# Nanobody design against a 3D domain-containing protein

The target is a 3D domain-containing protein from Negativicutes.

Target sequence: MKQILKHGIMMAVFFQLLNCSAYTHTGNPTASGVYPTEGMAASDHLPFGSVVTLPDGRELVVTDRFGGGYSDRLDIFMDSVSDCWEFGRQWLKCRVVTPNA

Starting nanobody, numbered sequentially rather than by an antibody scheme: QVKLEESGGGSVQTGGSLRLTCAASGRTSSIELLGWFRQAPGKEREFVSGINWGNGDTGYADSVKGRFTISRDNAKNTVDLQMNSLKPEDTAIYYCAAKPNPRAPGGSPPDVYWGQGTQVTVSS

Co-folded model of the target and the binder:
């Protein structure tokens, strides 16, 4: 795990193999209080504001929780019902940047 | 804790129509998405159509757009797939699927609940 300092905050940078899935609109805000949009994700183990980069280069900001206590899952917000179903579930090696607790 | 039961499958000729119904029971308030997949012999299971249980947004695979229509009845806990202008390429086992809301309370539900499937056969 590599650590960096940004704006007076220690940040951890590491890779994690994550079991990635997709979700869409529920009519509710995310657990952090904003409404979900493309570029957001849910995680039970990463702090809000963590940035997860997928192998294809997409950057996602953690704003939401599953509520299941998972330590290796990422649920990616997608606007489209079709995109959610077609993404399915995939293990992806992701780059994570998170505030060091 | 969600059970899905498909009905409406059968045999029709090219150009015909069928209506599939998926009845959901159990903790249906935890469902985020309902949808239909199909699997033809020797092929992988593929997405056909889906619907957002809460707001009614729909999605379709390109191969069925304009021919198939998905609809819901939340009071009956059912989702229908109206299949028109059927082609031999539509022949498959059709599976109902439900994706739980990830924010739902409780334990660790499965990622997707699956029905047992219903056969659709379209003859030339």

All structures here are computed, and so is every verdict on whether a substitution strengthens, weakens or maintains binding.

## 1. L33I and I51V

With L33I in CDR1 and I51V in CDR2, the nanobody is inferior by the score, so the parent sequence stays. Binder L33 packs against W85 in a target helix, and isoleucine extends that contact to V81 and C84. Binder position 51 only grazes target V81 with either side chain. Elsewhere, the backbone of framework Y60 loses its hydrogen bond to target S82, a loss that may outweigh the extra nonpolar contact.

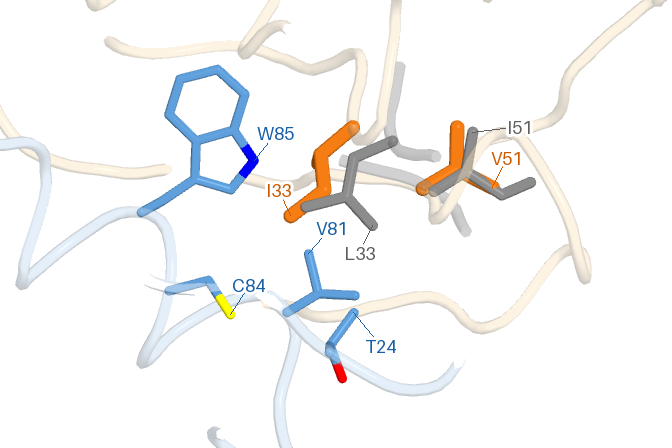
L33I and I51V near target V81, C84 and W85, with old side chains in gray, new ones in orange and target residues in blue. In every panel, a dashed line is a polar contact in that particular model; the text follows the consensus of the predictions, so the two can differ.

## 2. L33P and D57I

L33P and D57I give a variant that is far inferior by the score, and both are dropped. In the parent sequence, L33 rests on target W85, while D57 in CDR2 just brushes target V81. The variant has no reliable modelled pose. Proline restricts the backbone and lacks an amide hydrogen, so it may distort CDR1, although D57I could also be responsible.

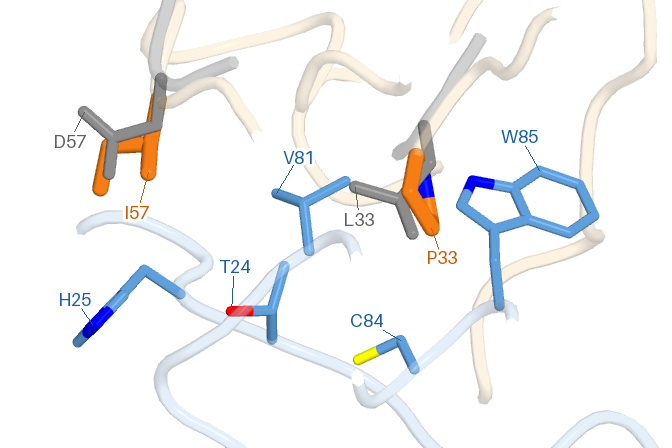
L33P and D57I beside target H25, V81 and W85.

## 3. N52M and G59V

The CDR2 pair N52M and G59V is far inferior by the score and is set aside. Binder N52 hydrogen-bonds to the backbone of H25 in a target loop, an interaction methionine is poorly equipped to make. Binder G59 lightly touches target V81 and S82, where valine may not fit. The model cannot place this variant with confidence, so both explanations are inferences.

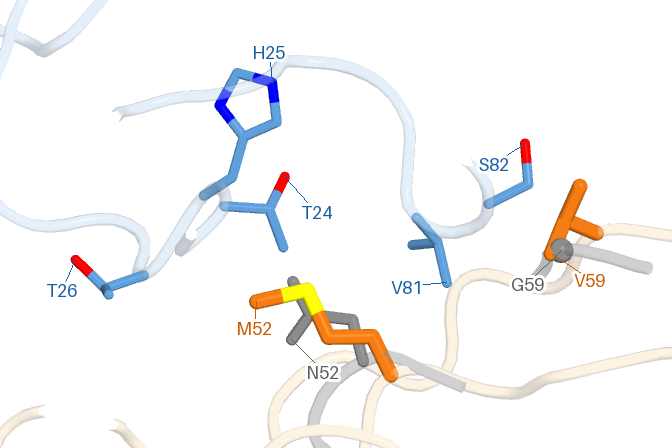
N52M and G59V near target H25, V81 and S82.

## 4. G59N and A97F

Combining G59N with A97F in CDR3 also proves far inferior by the score, and neither is kept. Both substitutions enlarge small residues facing the target helix: G59 lies by its V81 and S82, and A97 sits against its W85. Crowding is a plausible cause, but there is no dependable pose in which to check it.

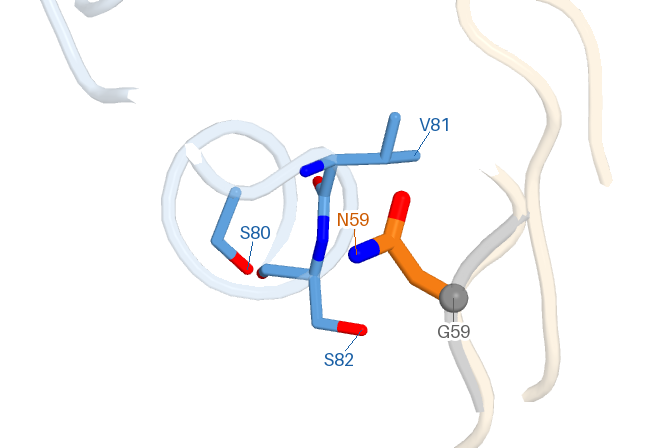
G59N near target S80, V81 and S82, with the variant laid onto the parent's pose.

## 5. N101L and G106A

N101L and G106A, both in CDR3, leave the score about level, and the parent sequence stands. Binder position 101 skims target T26 as either asparagine or leucine, and position 106 has no lasting target contact. Added hydrophobicity seems to offer little when it finds no surface to cover.

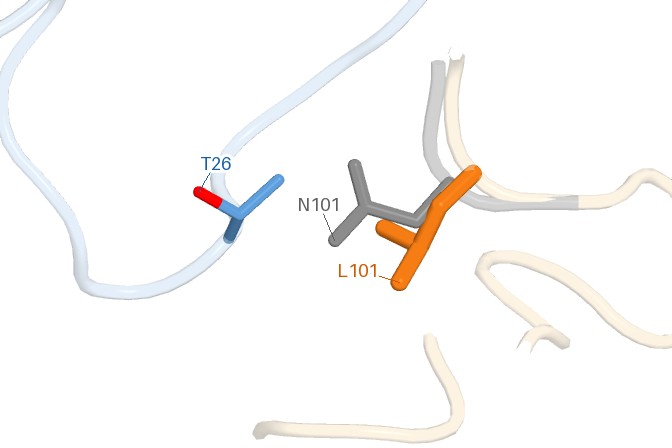
N101L beside target T26.

## 6. I51V and D57L

I51V returns with D57L, and the result is inferior by the score, so it is discarded. Both original residues make only glancing contact with target V81, and the variant's pose is uncertain. These contacts do not explain the decline. I51V is shared with step 1, which makes it suspect, but it is never tested alone.

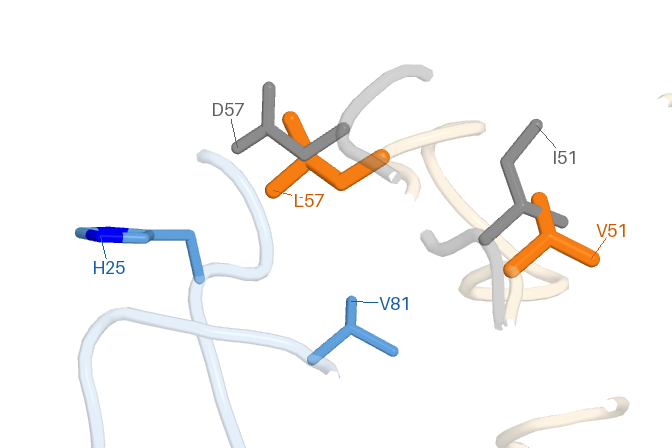
D57L and I51V near target H25 and V81.

## 7. G54Y and P102L

G54Y in CDR2 and P102L in CDR3 make the nanobody superior by the score, and this variant becomes the parent sequence. Binder G54 has no consistent target contact, whereas tyrosine reaches T26 in a target loop and packs against it. Binder P102 lies against target Y23 and F66, and leucine retains only F66.

The tyrosine ring covers additional surface, and a flexible aliphatic side chain may suit the aromatic F66. Since the substitutions arrive together, the gain belongs to the pair.

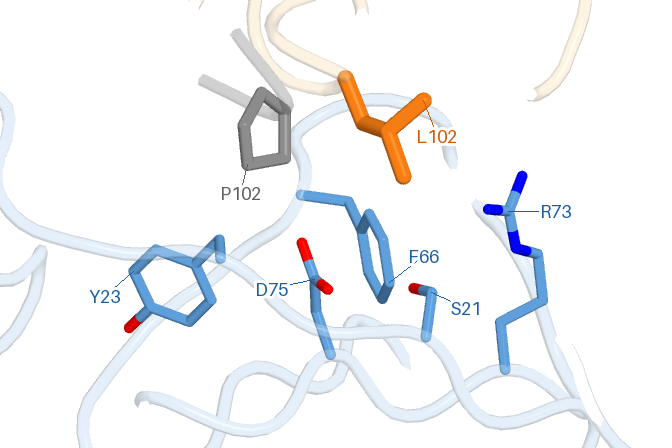
P102L among target S21, Y23, F66, R73 and D75.

## 8. G35T and I51L

By the score, G35T in CDR1 with I51L is far inferior to the new parent sequence, and the pair is rejected. Binder G35 lies at the edge of target W85, and I51 at the edge of target V81. No trustworthy pose emerges. Glycine may leave room for the tryptophan ring that threonine would occupy, or the altered branching at position 51 may disturb the nanobody's own packing.

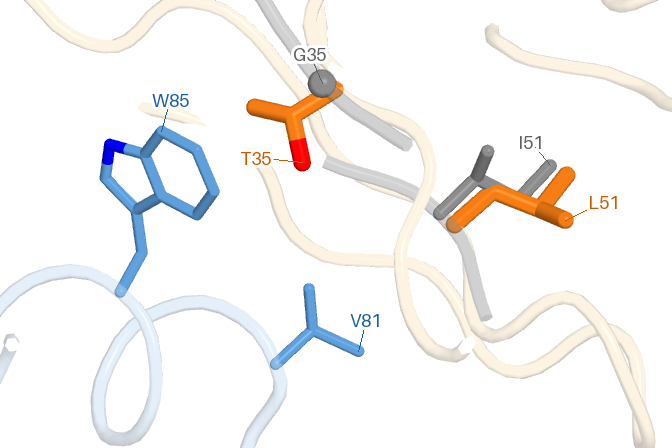
G35T and I51L near target V81 and W85.

## 9. P105K and P109E

The CDR3 substitutions P105K and P109E are roughly equivalent to the parent sequence by the score and are not adopted. Neither position holds a persistent target contact before or after, so the new charges apparently find no partner across the interface.

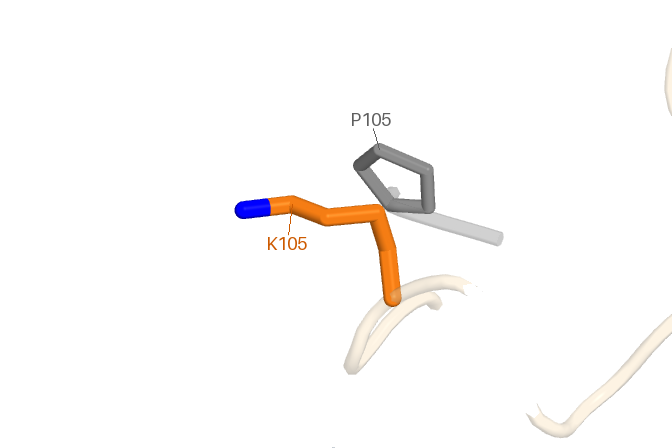
P105K, with no target residue close enough to be drawn.

## 10. G35W and N52L

A variant carrying G35W and N52L comes out far inferior by the score and is abandoned. Tryptophan introduces the largest side chain where binder G35 just meets target W85. Leucine removes the side-chain amide suited to bonding with the backbone of target H25. The pose is unreliable, and either crowding or the missing polar group could account for the result.

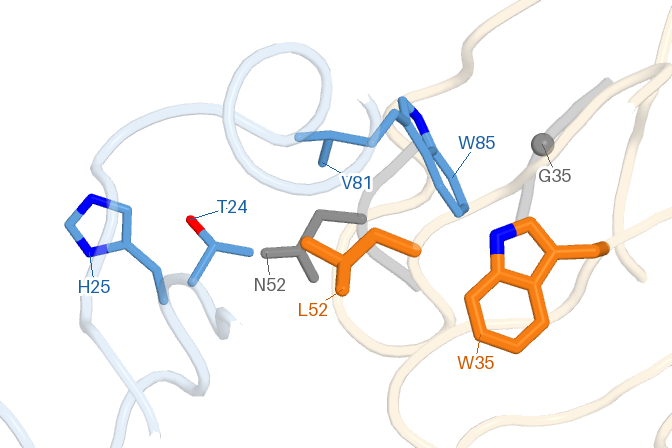
N52L and G35W near target H25, V81 and W85.

## 11. L34T and G59Y

L34T in CDR1 together with G59Y is far inferior by the score, leaving the parent sequence unchanged. Binder L34 has only marginal contact with target W85, as G59 does with target V81 and S82, and the variant cannot be positioned confidently. Valine, asparagine and tyrosine at position 59 have now all accompanied large declines. This suggests a need for glycine's size or backbone freedom, although each came with a second substitution.

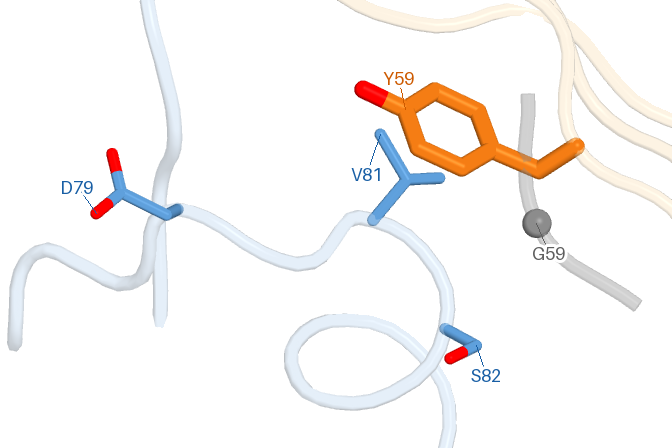
G59Y beside target D79, V81 and S82.

## 12. E32L and P105K

With E32L in CDR1 and P105K, the design is superior by the score, and both enter the parent sequence. Binder E32 hydrogen-bonds to the backbone of target T24, while leucine instead packs against Y23 on a target strand. Binder K105 still makes no stable target contact. Elsewhere, binder R103 gains a hydrogen bond to the backbone of target R65.

Placing a nonpolar side chain against an aromatic ring may be worth more than the lost polar bond. The level result with P105K in step 9 also points toward E32L, without isolating it.

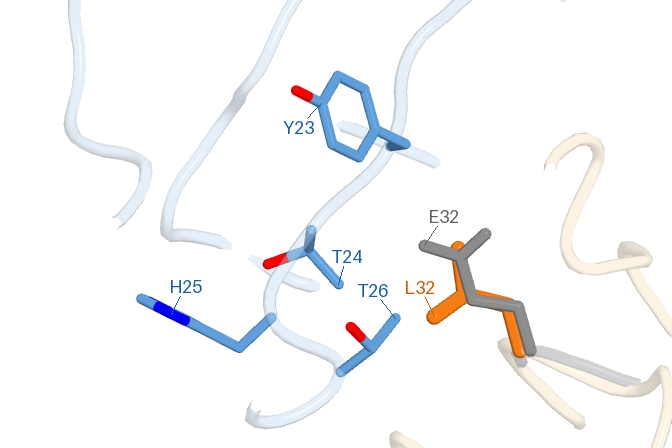
E32L beside target Y23, T24, H25 and T26.

## 13. L34V and N101D

L34V and N101D produce a near tie by the score and are not carried forward. Binder positions 34 and 101 keep their faint contacts with target W85 and T26, respectively. Binder L33 gains packing against target C84, but K99 loses its hydrogen bond to the backbone of target A22. Binder R103 also loses its bond to target R65 and a salt bridge to target D75. Either the changes offset one another or these polar contacts contribute little individually.

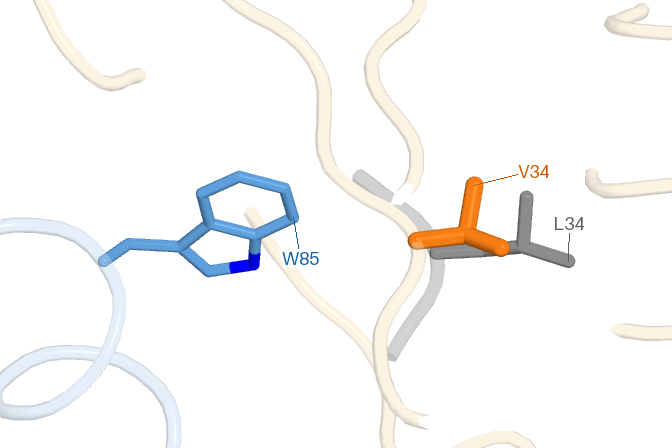
L34V next to target W85.

## 14. A97V and R103P

The CDR3 pair A97V and R103P is inferior by the score, so the parent sequence is retained. Valine at 97 still packs against target W85. Binder R103, however, has much to lose: it lies against target Y23 and F66, forms salt bridges with D64 and D75, and bonds to the backbone of R65. Proline merely grazes target F66, Y70 and R73, and binder K99 again loses its bond to target A22.

Arginine offers a long chain for the aromatic rings and a positive tip for the carboxylates. Its removal is the likelier cause, though A97V may contribute.

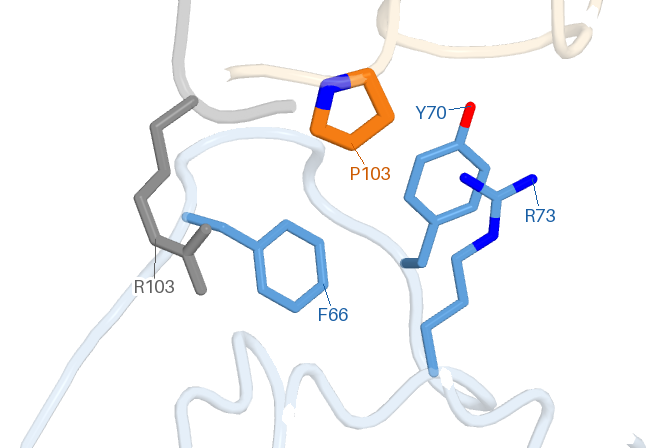
R103P near target F66, Y70 and R73, with the old binder laid onto the new pose.

## 15. N52D and R103G

N52D with R103G is far inferior by the score, and neither is retained. Aspartate resembles asparagine in shape, but it is charged and its side chain cannot donate a hydrogen bond, which may matter at the backbone of target H25. Glycine removes the entire arginine side chain from the target's acidic and aromatic patch. With no credible pose, the two effects cannot be separated.

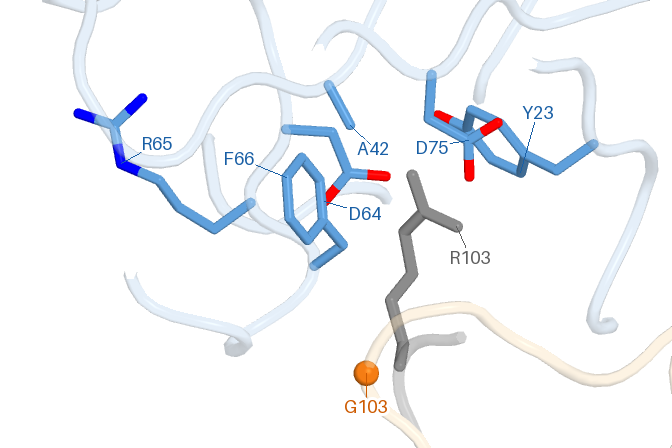
R103G among target Y23, D64, R65, F66 and D75.

## 16. L34V and P100I

Pairing L34V with P100I in CDR3 yields a design that is superior by the score, and it becomes the parent sequence. Binder position 34 still only brushes target W85, and position 100 has no regular target contact as either residue. Binder D111 even loses its packing against target R89, though their salt bridge remains.

The contacts do not explain this gain. L34V was part of the tie in step 13, so replacing the proline may help CDR3 settle, but that is conjecture.

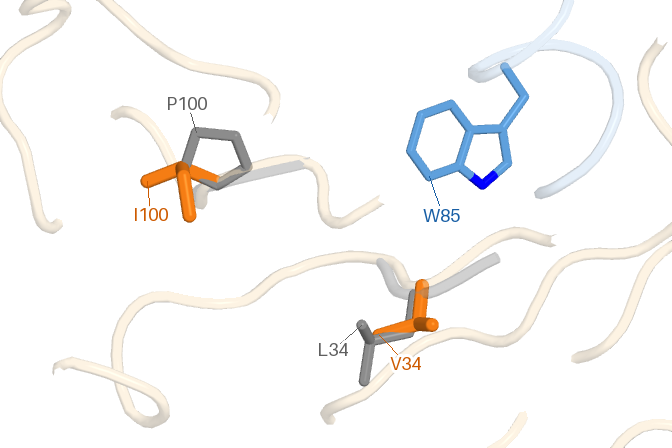
L34V and P100I, with target W85 drawn.

## The resulting design

The best design comes from step 16 and carries E32L, L34V, G54Y, P100I, P102L and P105K. It is far superior to the start by the score, and its interface is predicted with confidence.

Final sequence: QVKLEESGGGSVQTGGSLRLTCAASGRTSSILLVGWFRQAPGKEREFVSGINWYNGDTGYADSVKGRFTISRDNAKNTVDLQMNSLKPEDTAIYYCAAKINLRAKGGSPPDVYWGQGTQVTVSS

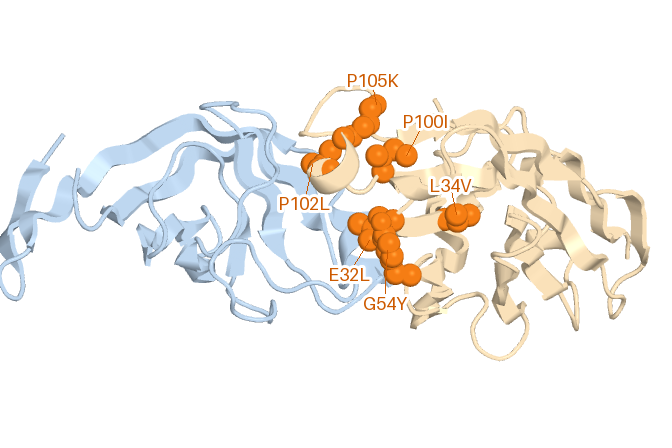
The whole final complex, with the target in pale blue, the binder in pale orange and side chains that differ from the start as orange spheres.

## What this target wants from a binder

The predictions favor nonpolar packing around target W85, supplied by binder L33, F37, F47, A97 and the long chain of K99. Along the same helix, binder L33 meets target V81, F47 covers target S82 and E86, and the Y60 backbone bonds to target S82.

Beyond the helix, they favor leucines at binder 32 and 102 against target Y23 and F66, and tyrosine at 54 against target T26. Polar residues belong where they have partners: binder N52 at the target H25 backbone, R103 at target D64 and beside F66, and D111 at target R89. Binder V34, I100 and K105 come with the favored design but have no clear interface role.

The predictions argue against enlarging binder G35 or G59, replacing N52 or R103, and introducing proline at 33 or a bulky ring at 97. Substitutions at 51 and 57 also appear only in inferior variants. All these cautions rest on paired substitutions, so they are most convincing where several different replacements point the same way.